Biochemist: The target is the tr-type G domain of the oxytetracycline resistance protein from Streptomyces rimosus.

Target sequence: MNKLNLGILAHVDAGKTSLTERLLHRTGVIDEVGSVDAGTTTTDSMELERQRGITIRSAVATFVLDDLKVNLIDTPGHSDFISEVERALGVLDGAVLVVSAVEGVQPQTRILMRTLRRLGIPTLVFVNKIDRGGARPDGVLREIRDRLTPAAVALSAVADAGTPRARAIALGPDTDPDFAVRVGELLADHDDAFLTAYLDEEHVLTEKEYAEELAAQTARGLVHPVYFGSALTGEGLDHLVHGIRELLPSVH

Starting minibinder: RMYLLAVVDENNKIIMGAKFEDGKWYVFTPEREWVEVDREKGLDNLEKVIKYALENELKLIFAEEEEQ

Predicted starting complex, target first:
């Protein structure tokens, strides 16, 4: 079974905890080594808890997405501790960087993204809270492109943003008339073979061909797929899970 | 402030650990003691603790000092 060490990283209040809980609930948590429920008393944890003001939790949760075993690693420390534990992120095969559709790109978001890029960690961006009042998904996508990565590629769009009925809509070559210009041109910048196929007027690139090239360039850190959704309502989580399975590099 | 990451055995005893407390790094020794180390060794040990837990499918706990 292929394995993926996955990190979810976020600025405070972007919704990392809610997203984590939704992913675990959706997939059925497997109670193996690294169980999420580590808040119970243990011999050493009881000693630590008796030291006033200490909180203990499991740092790894494991779940299965079809034939992919995901080790979800809750990296030590909050985002303001990241500079001290940067090397620990090196165990990750991939990451989801969470950004709020309301608050947008924050200073800590930029720090997290720079760290992920420096370490060469393949990264998907999840723009959370599309249902919240003040959500501005198009504006936040521009902030991501301007302040995090010019190679941000939206693979979903938002309908009815800022309302309880907000929805995430998957984008692909068959459903988005601008897909070739928006996505194909970006991918062609980094791959001469893809460029040749892209320019061939007798060849219409398929969804599979785009997905394979997206996965290859994501694994190399050349592009950063963006998904929109809401951990609170569950919108867009199917799209994100698909991206985790298809775009992040797993290990045998 | 204190942050701690540790691999525990089936009896929930710490077998490997890394601690960052008040700007200093500590490692958990086979003698079951926390020993101060420099930053580079602390970071090397932190990475090893995580990798060891994942490779051996062992329980990894995170402890931190509460805000009060």
């Amino acid at each position: 079974m292929n394995k993926l060490n996955l990190g979810i990283l976020a600025h405070v209040d972007a919704g990392k905890t809610s997203l984590t809980e939704r992913l675990l609930h959706r997939t059925g948590v497997i109670d193996e080594v690294g169980s999420v429920d580590a808040g119970t008393t243990t011999t050493d944890s009881m000693e630590l808890e008796r030291q006033r003001g200490i909180t203990i939790r499991s740092a790894v949760a494991t779940f299965v997405l079809d034939d992919l075993k995901v080790n979800l690693i809750d990296t030590p420390g909050h985002s303001d501790f990241i500079s001290e534990v940067e090397r620990a992120l090196g165990v990750l095969d991939g990451a989801v960087l969470v950004v709020s559709a309301v608050e947008g790109v924050q200073p800590q978001t930029r720090i997290l993204m720079r760290t992920l890029r420096r370490l060469g960690i393949p990264t998907l961006v999840f723009v959370n809270k599309i249902d919240r009042g003040g959500a501005r998904p198009d504006g936040v996508l521009r902030e991501i492109r301007d302040r995090l990565t010019p190679a941000a590629v939206a693979l979903s769009a938002v309908a009815d943003a800022g309302t309880p009925r907000a929805r995430a809509i998957a984008l692909g070559p068959d459903t988005d008339p601008d897909f070739a210009v928006r996505v194909g041109e970006l991918l062609a910048d980094h791959d001469d073979a893809f460029l040749t196929a892209y320019l061939d007027e007798e060849h219409v690139l398929t969804e599979k061909e785009y997905a394979e090239e997206l996965a290859a360039q994501t694994a190399r850190g050349l592009v950063h797929p963006v998904y929109f959704g809401s951990a609170l309502t569950g919108e867009g989580l199917d799209h994100l899970v698909h991206g985790i399975r298809e775009l992040l590099p797993s290990v045998h | 402030r204190m942050y701690l990451l540790a691999v525990v055995d089936e009896n929930n005893k710490i077998i490997m650990g890394a601690k960052f407390e008040d700007g200093k790094w500590y490692v958990f020794t086979p003698e079951r003691e926390w020993v101060e180390v420099d930053r580079e060794k602390g970071l090397d040990n932190l990475e090893k603790v995580i990798k060891y837990a994942l490779e051996n499918e062992l329980k990894l706990i995170f402890a931190e000092e509460e805000e009060q």

All structures and binding effects here are predictions, not measurements, and may be mistaken.

What does Y3F do in the binder's first strand?

Structural biologist: It is expected to help, and joins the working design. Tyrosine rests against target F81, while phenylalanine also reaches P76, E84 and V85. Removing the hydroxyl probably lets the ring settle into this largely nonpolar patch.

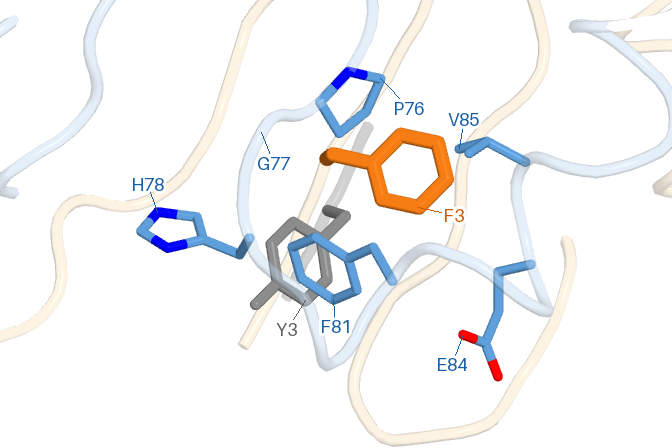
Y3F near target P76, F81, E84 and V85, with the old side chain gray, the new one orange and target residues blue. Each close-up shows one of several predicted models, with close polar atoms joined by dashes; the text follows the consensus of the predictions, so the two can differ.

Biochemist: What about E64L, in the fifth strand?

Structural biologist: That is expected to hurt, so glutamate stays. Leucine keeps the backbone hydrogen bond to target T55 and adds contact with F81, but binder L43 loses target E84. With target R57 nearby, this spot may prefer an acidic side chain.

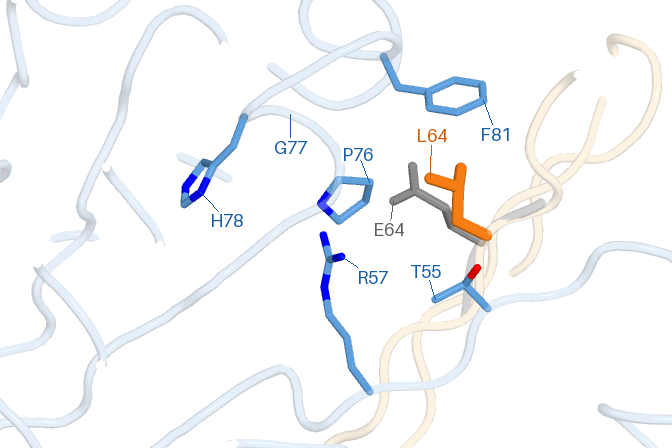
E64L beside target T55, R57 and F81.

Biochemist: And its neighbor, A63Y?

Structural biologist: It too is expected to hurt, and is dropped. Alanine touches target I56, and tyrosine adds I54. The ring may be too bulky here, though the contacts don't explain the result.

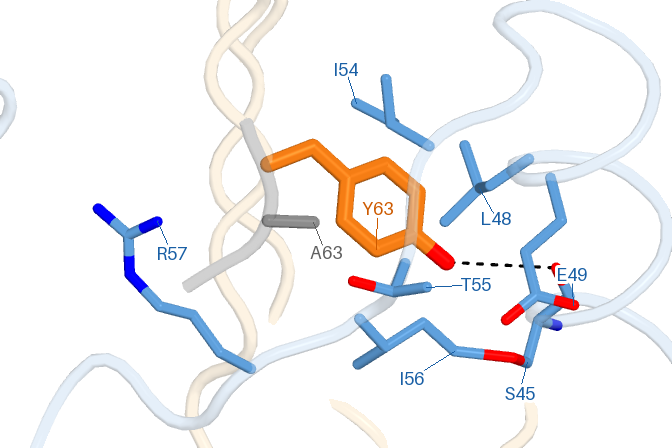
A63Y with target I54 and I56.

Biochemist: How do K13R, in a loop, and L54Q, in the helix, fare together?

Structural biologist: The pair is expected to hurt badly, and neither is kept. Unlike lysine, R13 forms a salt bridge with target D37. Q54 trades leucine's packing against target V60 and N71 for a hydrogen bond to N5, and binder F3 loses some contacts. Lost nonpolar packing is a plausible cause, but the round doesn't separate the mutations.

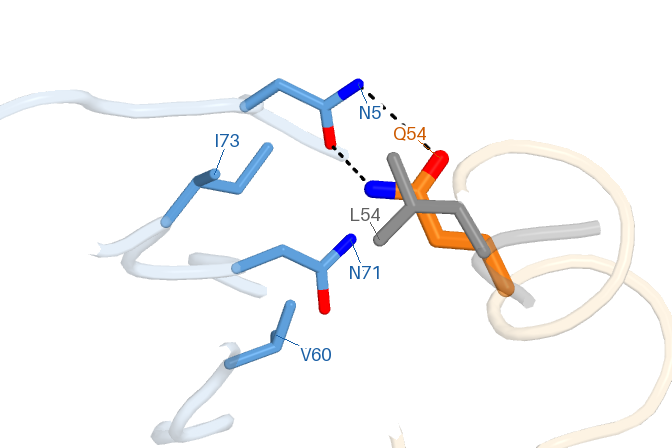
L54Q among target N5, V60, N71 and I73.

Biochemist: What happens with E40Y and K51E, both in the helix?

Structural biologist: Together they are expected to hurt a great deal, so both are discarded. Y40 gives up the salt bridge to target R87, and E51 only grazes target V91, which lysine lay against. Either loss could matter.

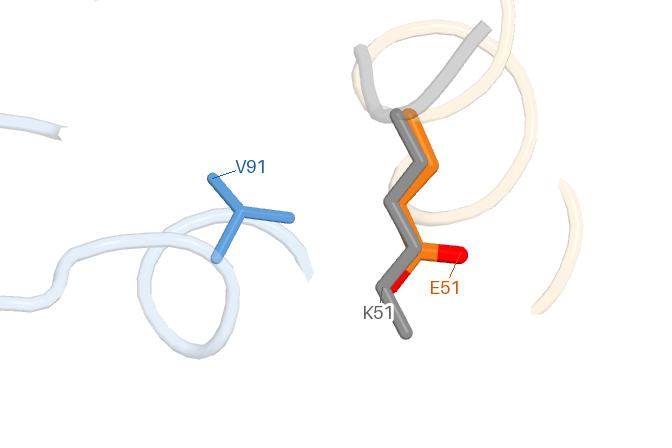
K51E next to target V91.

Biochemist: And R39N, also in the helix?

Structural biologist: No real change is expected, and arginine remains. Its hydrogen bond to the backbone of target S83 disappears, and asparagine finds no lasting partner, so that bond seems dispensable.

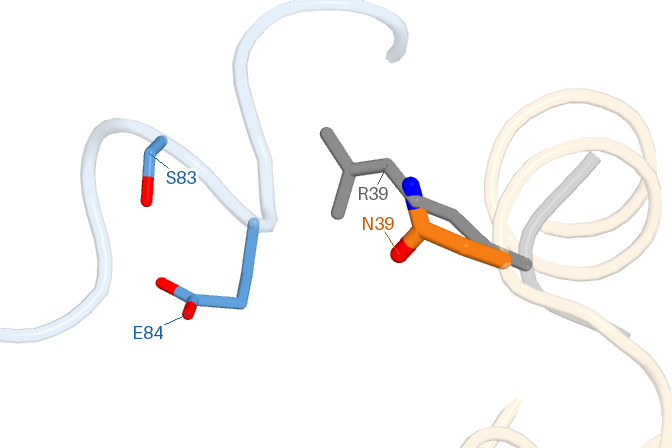
R39N near target S83 and E84.

Biochemist: What does the loop mutation N12G do?

Structural biologist: It looks neutral and isn't adopted. Asparagine brushes target V36 and D37, and glycine is just as marginal against T40 and T41. A salt bridge appears between binder E21 and target R52, without evident benefit.

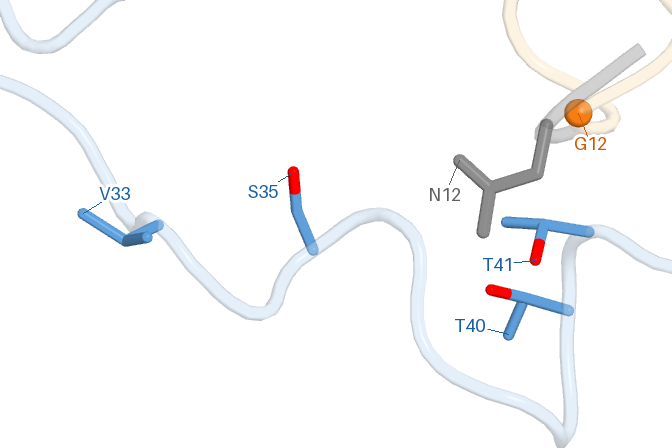
N12G with target V33, S35, T40 and T41.

Biochemist: Back in the fifth strand, how about F62L?

Structural biologist: This one is expected to help, and is carried forward. Leucine preserves the backbone hydrogen bond to target R57 and the packing against R57, A59 and P76, then adds D74 and T75. Binder L54 also reaches target I73, and binder E64 bonds to the backbone of target G77. The smaller, branched side chain may let the strand seat more closely.

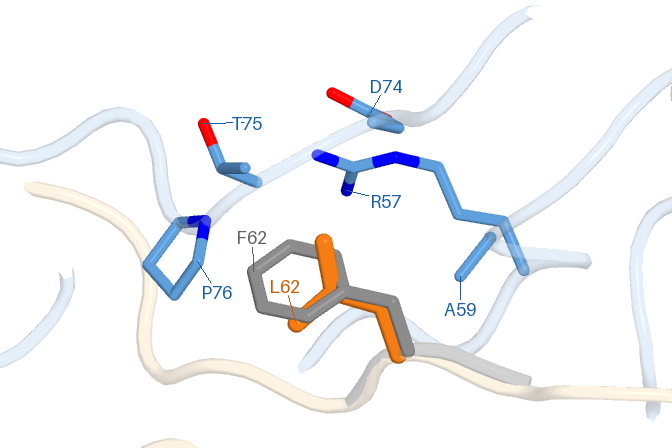
F62L among target R57, A59, D74, T75 and P76.

Biochemist: What if that position takes a charge, with L62K?

Structural biologist: Predicted binding is about the same, so the working design keeps leucine. Lysine retains the backbone bond and most of the packing, loses target T75, and forms a salt bridge with D74. It also sits near the positive charge of target R57, which may cancel the gain.

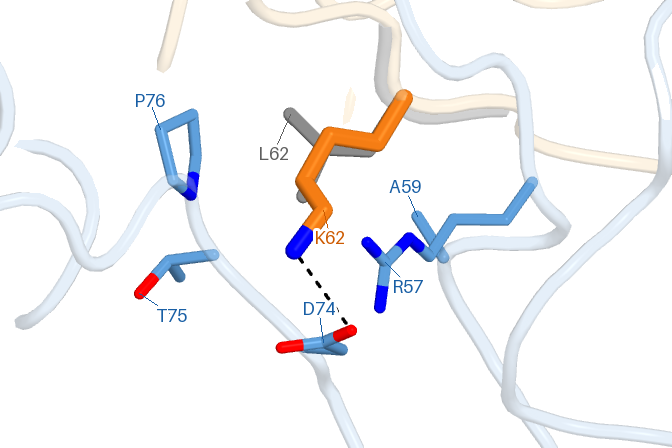
L62K near target R57, D74 and P76.

Biochemist: And E67D, in the binder's tail?

Structural biologist: It should make little difference, and is left out. Both residues lie against target H78. Aspartate adds a hydrogen bond to it, perhaps worth little so near a chain end.

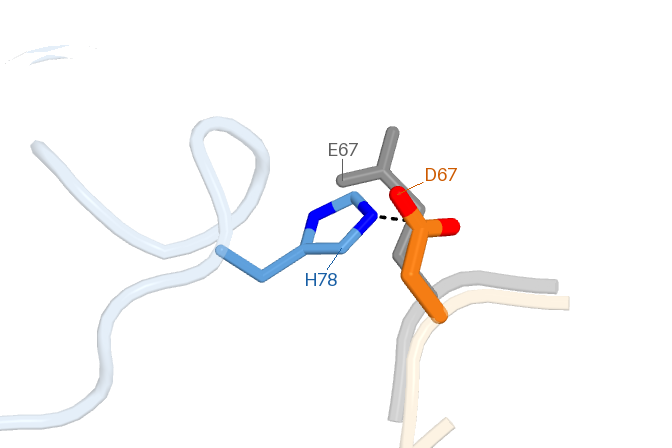
E67D beside target H78.

Biochemist: What comes of reversing a loop charge with K59D?

Structural biologist: The expected effect is negligible, and K59 stays. Lysine only skims target V33 and S58, and aspartate has no consistent contact, so the charge probably matters little there. Elsewhere, binder N12 and I14 gain contacts while L62 loses target A59.

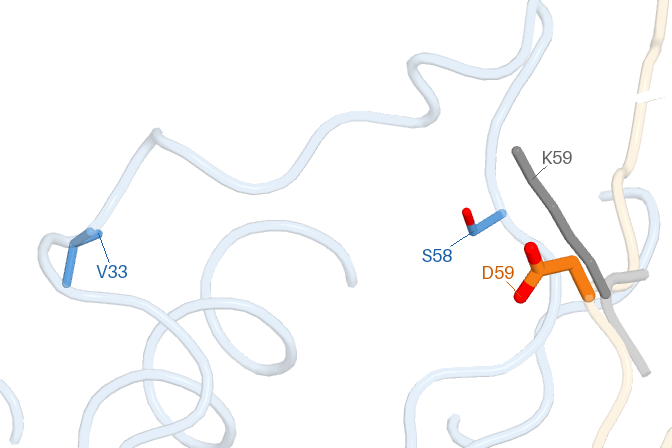
K59D near target V33 and S58.

Biochemist: How does F3Y, restoring the original tyrosine, fare now?

Structural biologist: The reversal is expected to hurt, so phenylalanine remains. Tyrosine holds target F81 and V85 but loses P76 and E84, and binder L62 and E64 lose their contacts with target T75 and G77. As in the first round, the hydroxyl seems to fit this patch poorly.

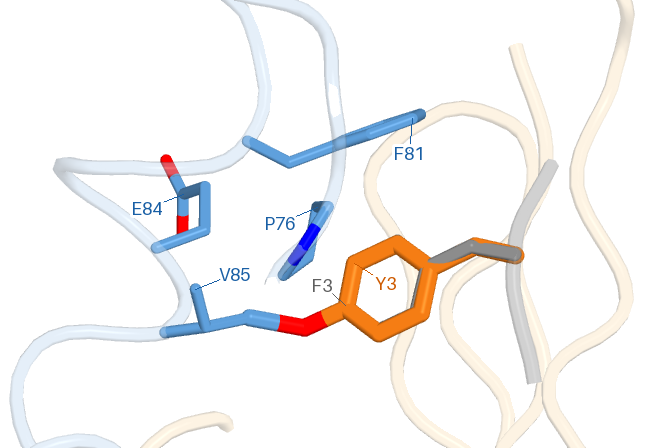
F3Y with target P76, F81, E84 and V85.

Biochemist: What about R32E, in the fourth strand?

Structural biologist: It comes out roughly even and isn't taken up. Arginine has a salt bridge to target D37, hydrogen bonds to D37 and T40, and contact with G39. Glutamate keeps none of them, which suggests that this target loop contributes little.

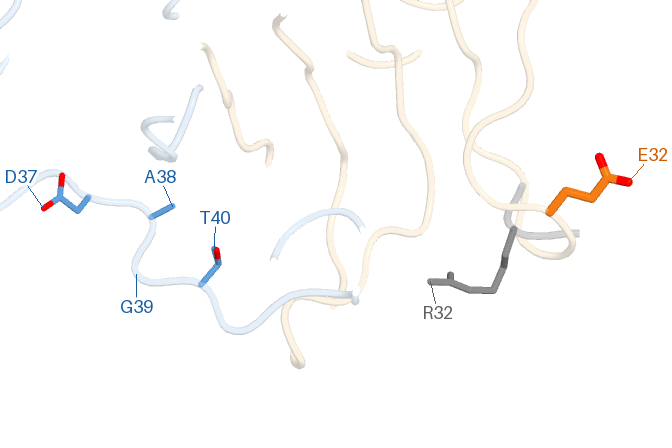
R32E beside target D37, G39 and T40.

Biochemist: And L46T with E47Q, in the middle of the helix?

Structural biologist: They are expected to help, and both enter the working design. Threonine largely withdraws from target A88, where leucine packed. Glutamine still lies against target R87, but adds a hydrogen bond to its backbone and contact with V91. Binder I50 takes over target I73 from binder L54. An amide can donate a hydrogen bond where a carboxylate cannot, which may contribute, but neither mutation is tested alone.

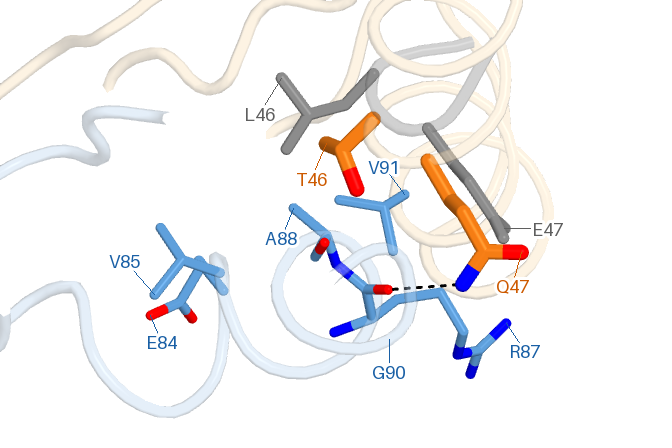
L46T and E47Q near target E84, R87, A88 and V91.

Biochemist: Farther along the helix, what does L54T do?

Structural biologist: Threonine is expected to hurt, so leucine is retained. Both touch target V60 and N71, and threonine even adds I73, so the contacts alone don't account for it. A smaller, more polar residue may cover this surface less well, and the round containing L54Q is also consistent with a preference for nonpolar bulk.

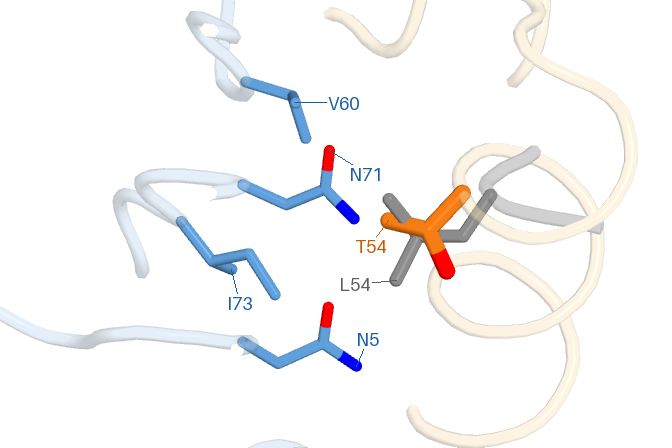
L54T among target V60, N71 and I73.

Biochemist: And I14V, in a loop?

Structural biologist: No appreciable effect is expected, and isoleucine stays. Neither side chain holds a stable contact with the target, so there is probably little to gain or lose.

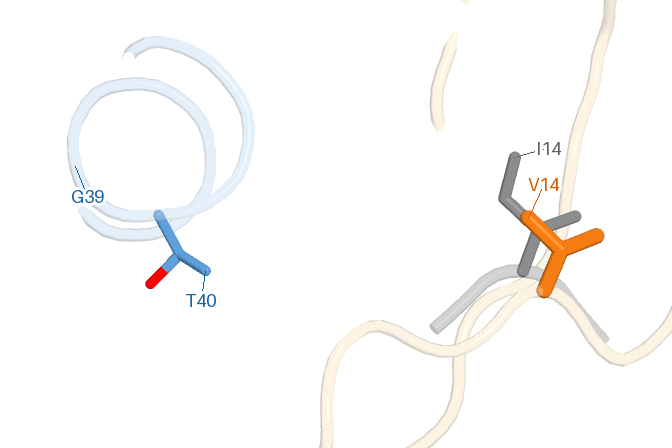
I14V with target G39 and T40.

Biochemist: Which design comes out best overall?

Structural biologist: The one carrying Y3F, L46T, E47Q and F62L. It is predicted to be far better than the start, and its interface is modelled with confidence.

Final sequence: RMFLLAVVDENNKIIMGAKFEDGKWYVFTPEREWVEVDREKGLDNTQKVIKYALENELKLILAEEEEQ

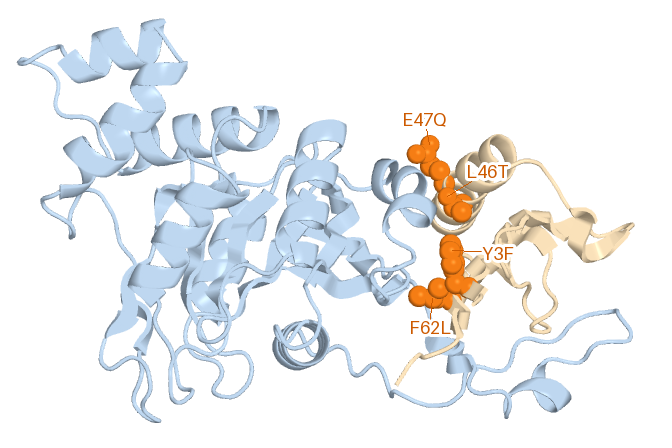
The whole final complex, with the target pale blue, the binder pale orange and side chains that differ from the start as orange spheres.

Biochemist: What does this target want from a binder?

Structural biologist: The predictions favor an extended segment that pairs backbone to backbone with the target, with binder L60, L62, E64 and E66 meeting target A59, R57, T55 and G53. Along it, position 62 does better with leucine than phenylalanine and tolerates lysine, 63 prefers alanine to tyrosine, and 64 prefers glutamate to leucine. In the final model, that glutamate forms a salt bridge with target R57.

They also favor an aromatic ring without a hydroxyl at binder position 3, facing target P76, F81 and V85. On the helix, the best design combines T46 and Q47 with nonpolar I50 and L54, which cover target V60, I73, A88 and V91. Binder E40 and D44 supply acidic partners for target R87, and binder K51 lies against target V91.

The things to avoid are a polar residue at binder position 54 and the combination of E40Y and K51E. The mutations tried at binder positions 12, 14, 32, 39, 59 and 67 make little predicted difference, so those positions appear to offer more freedom.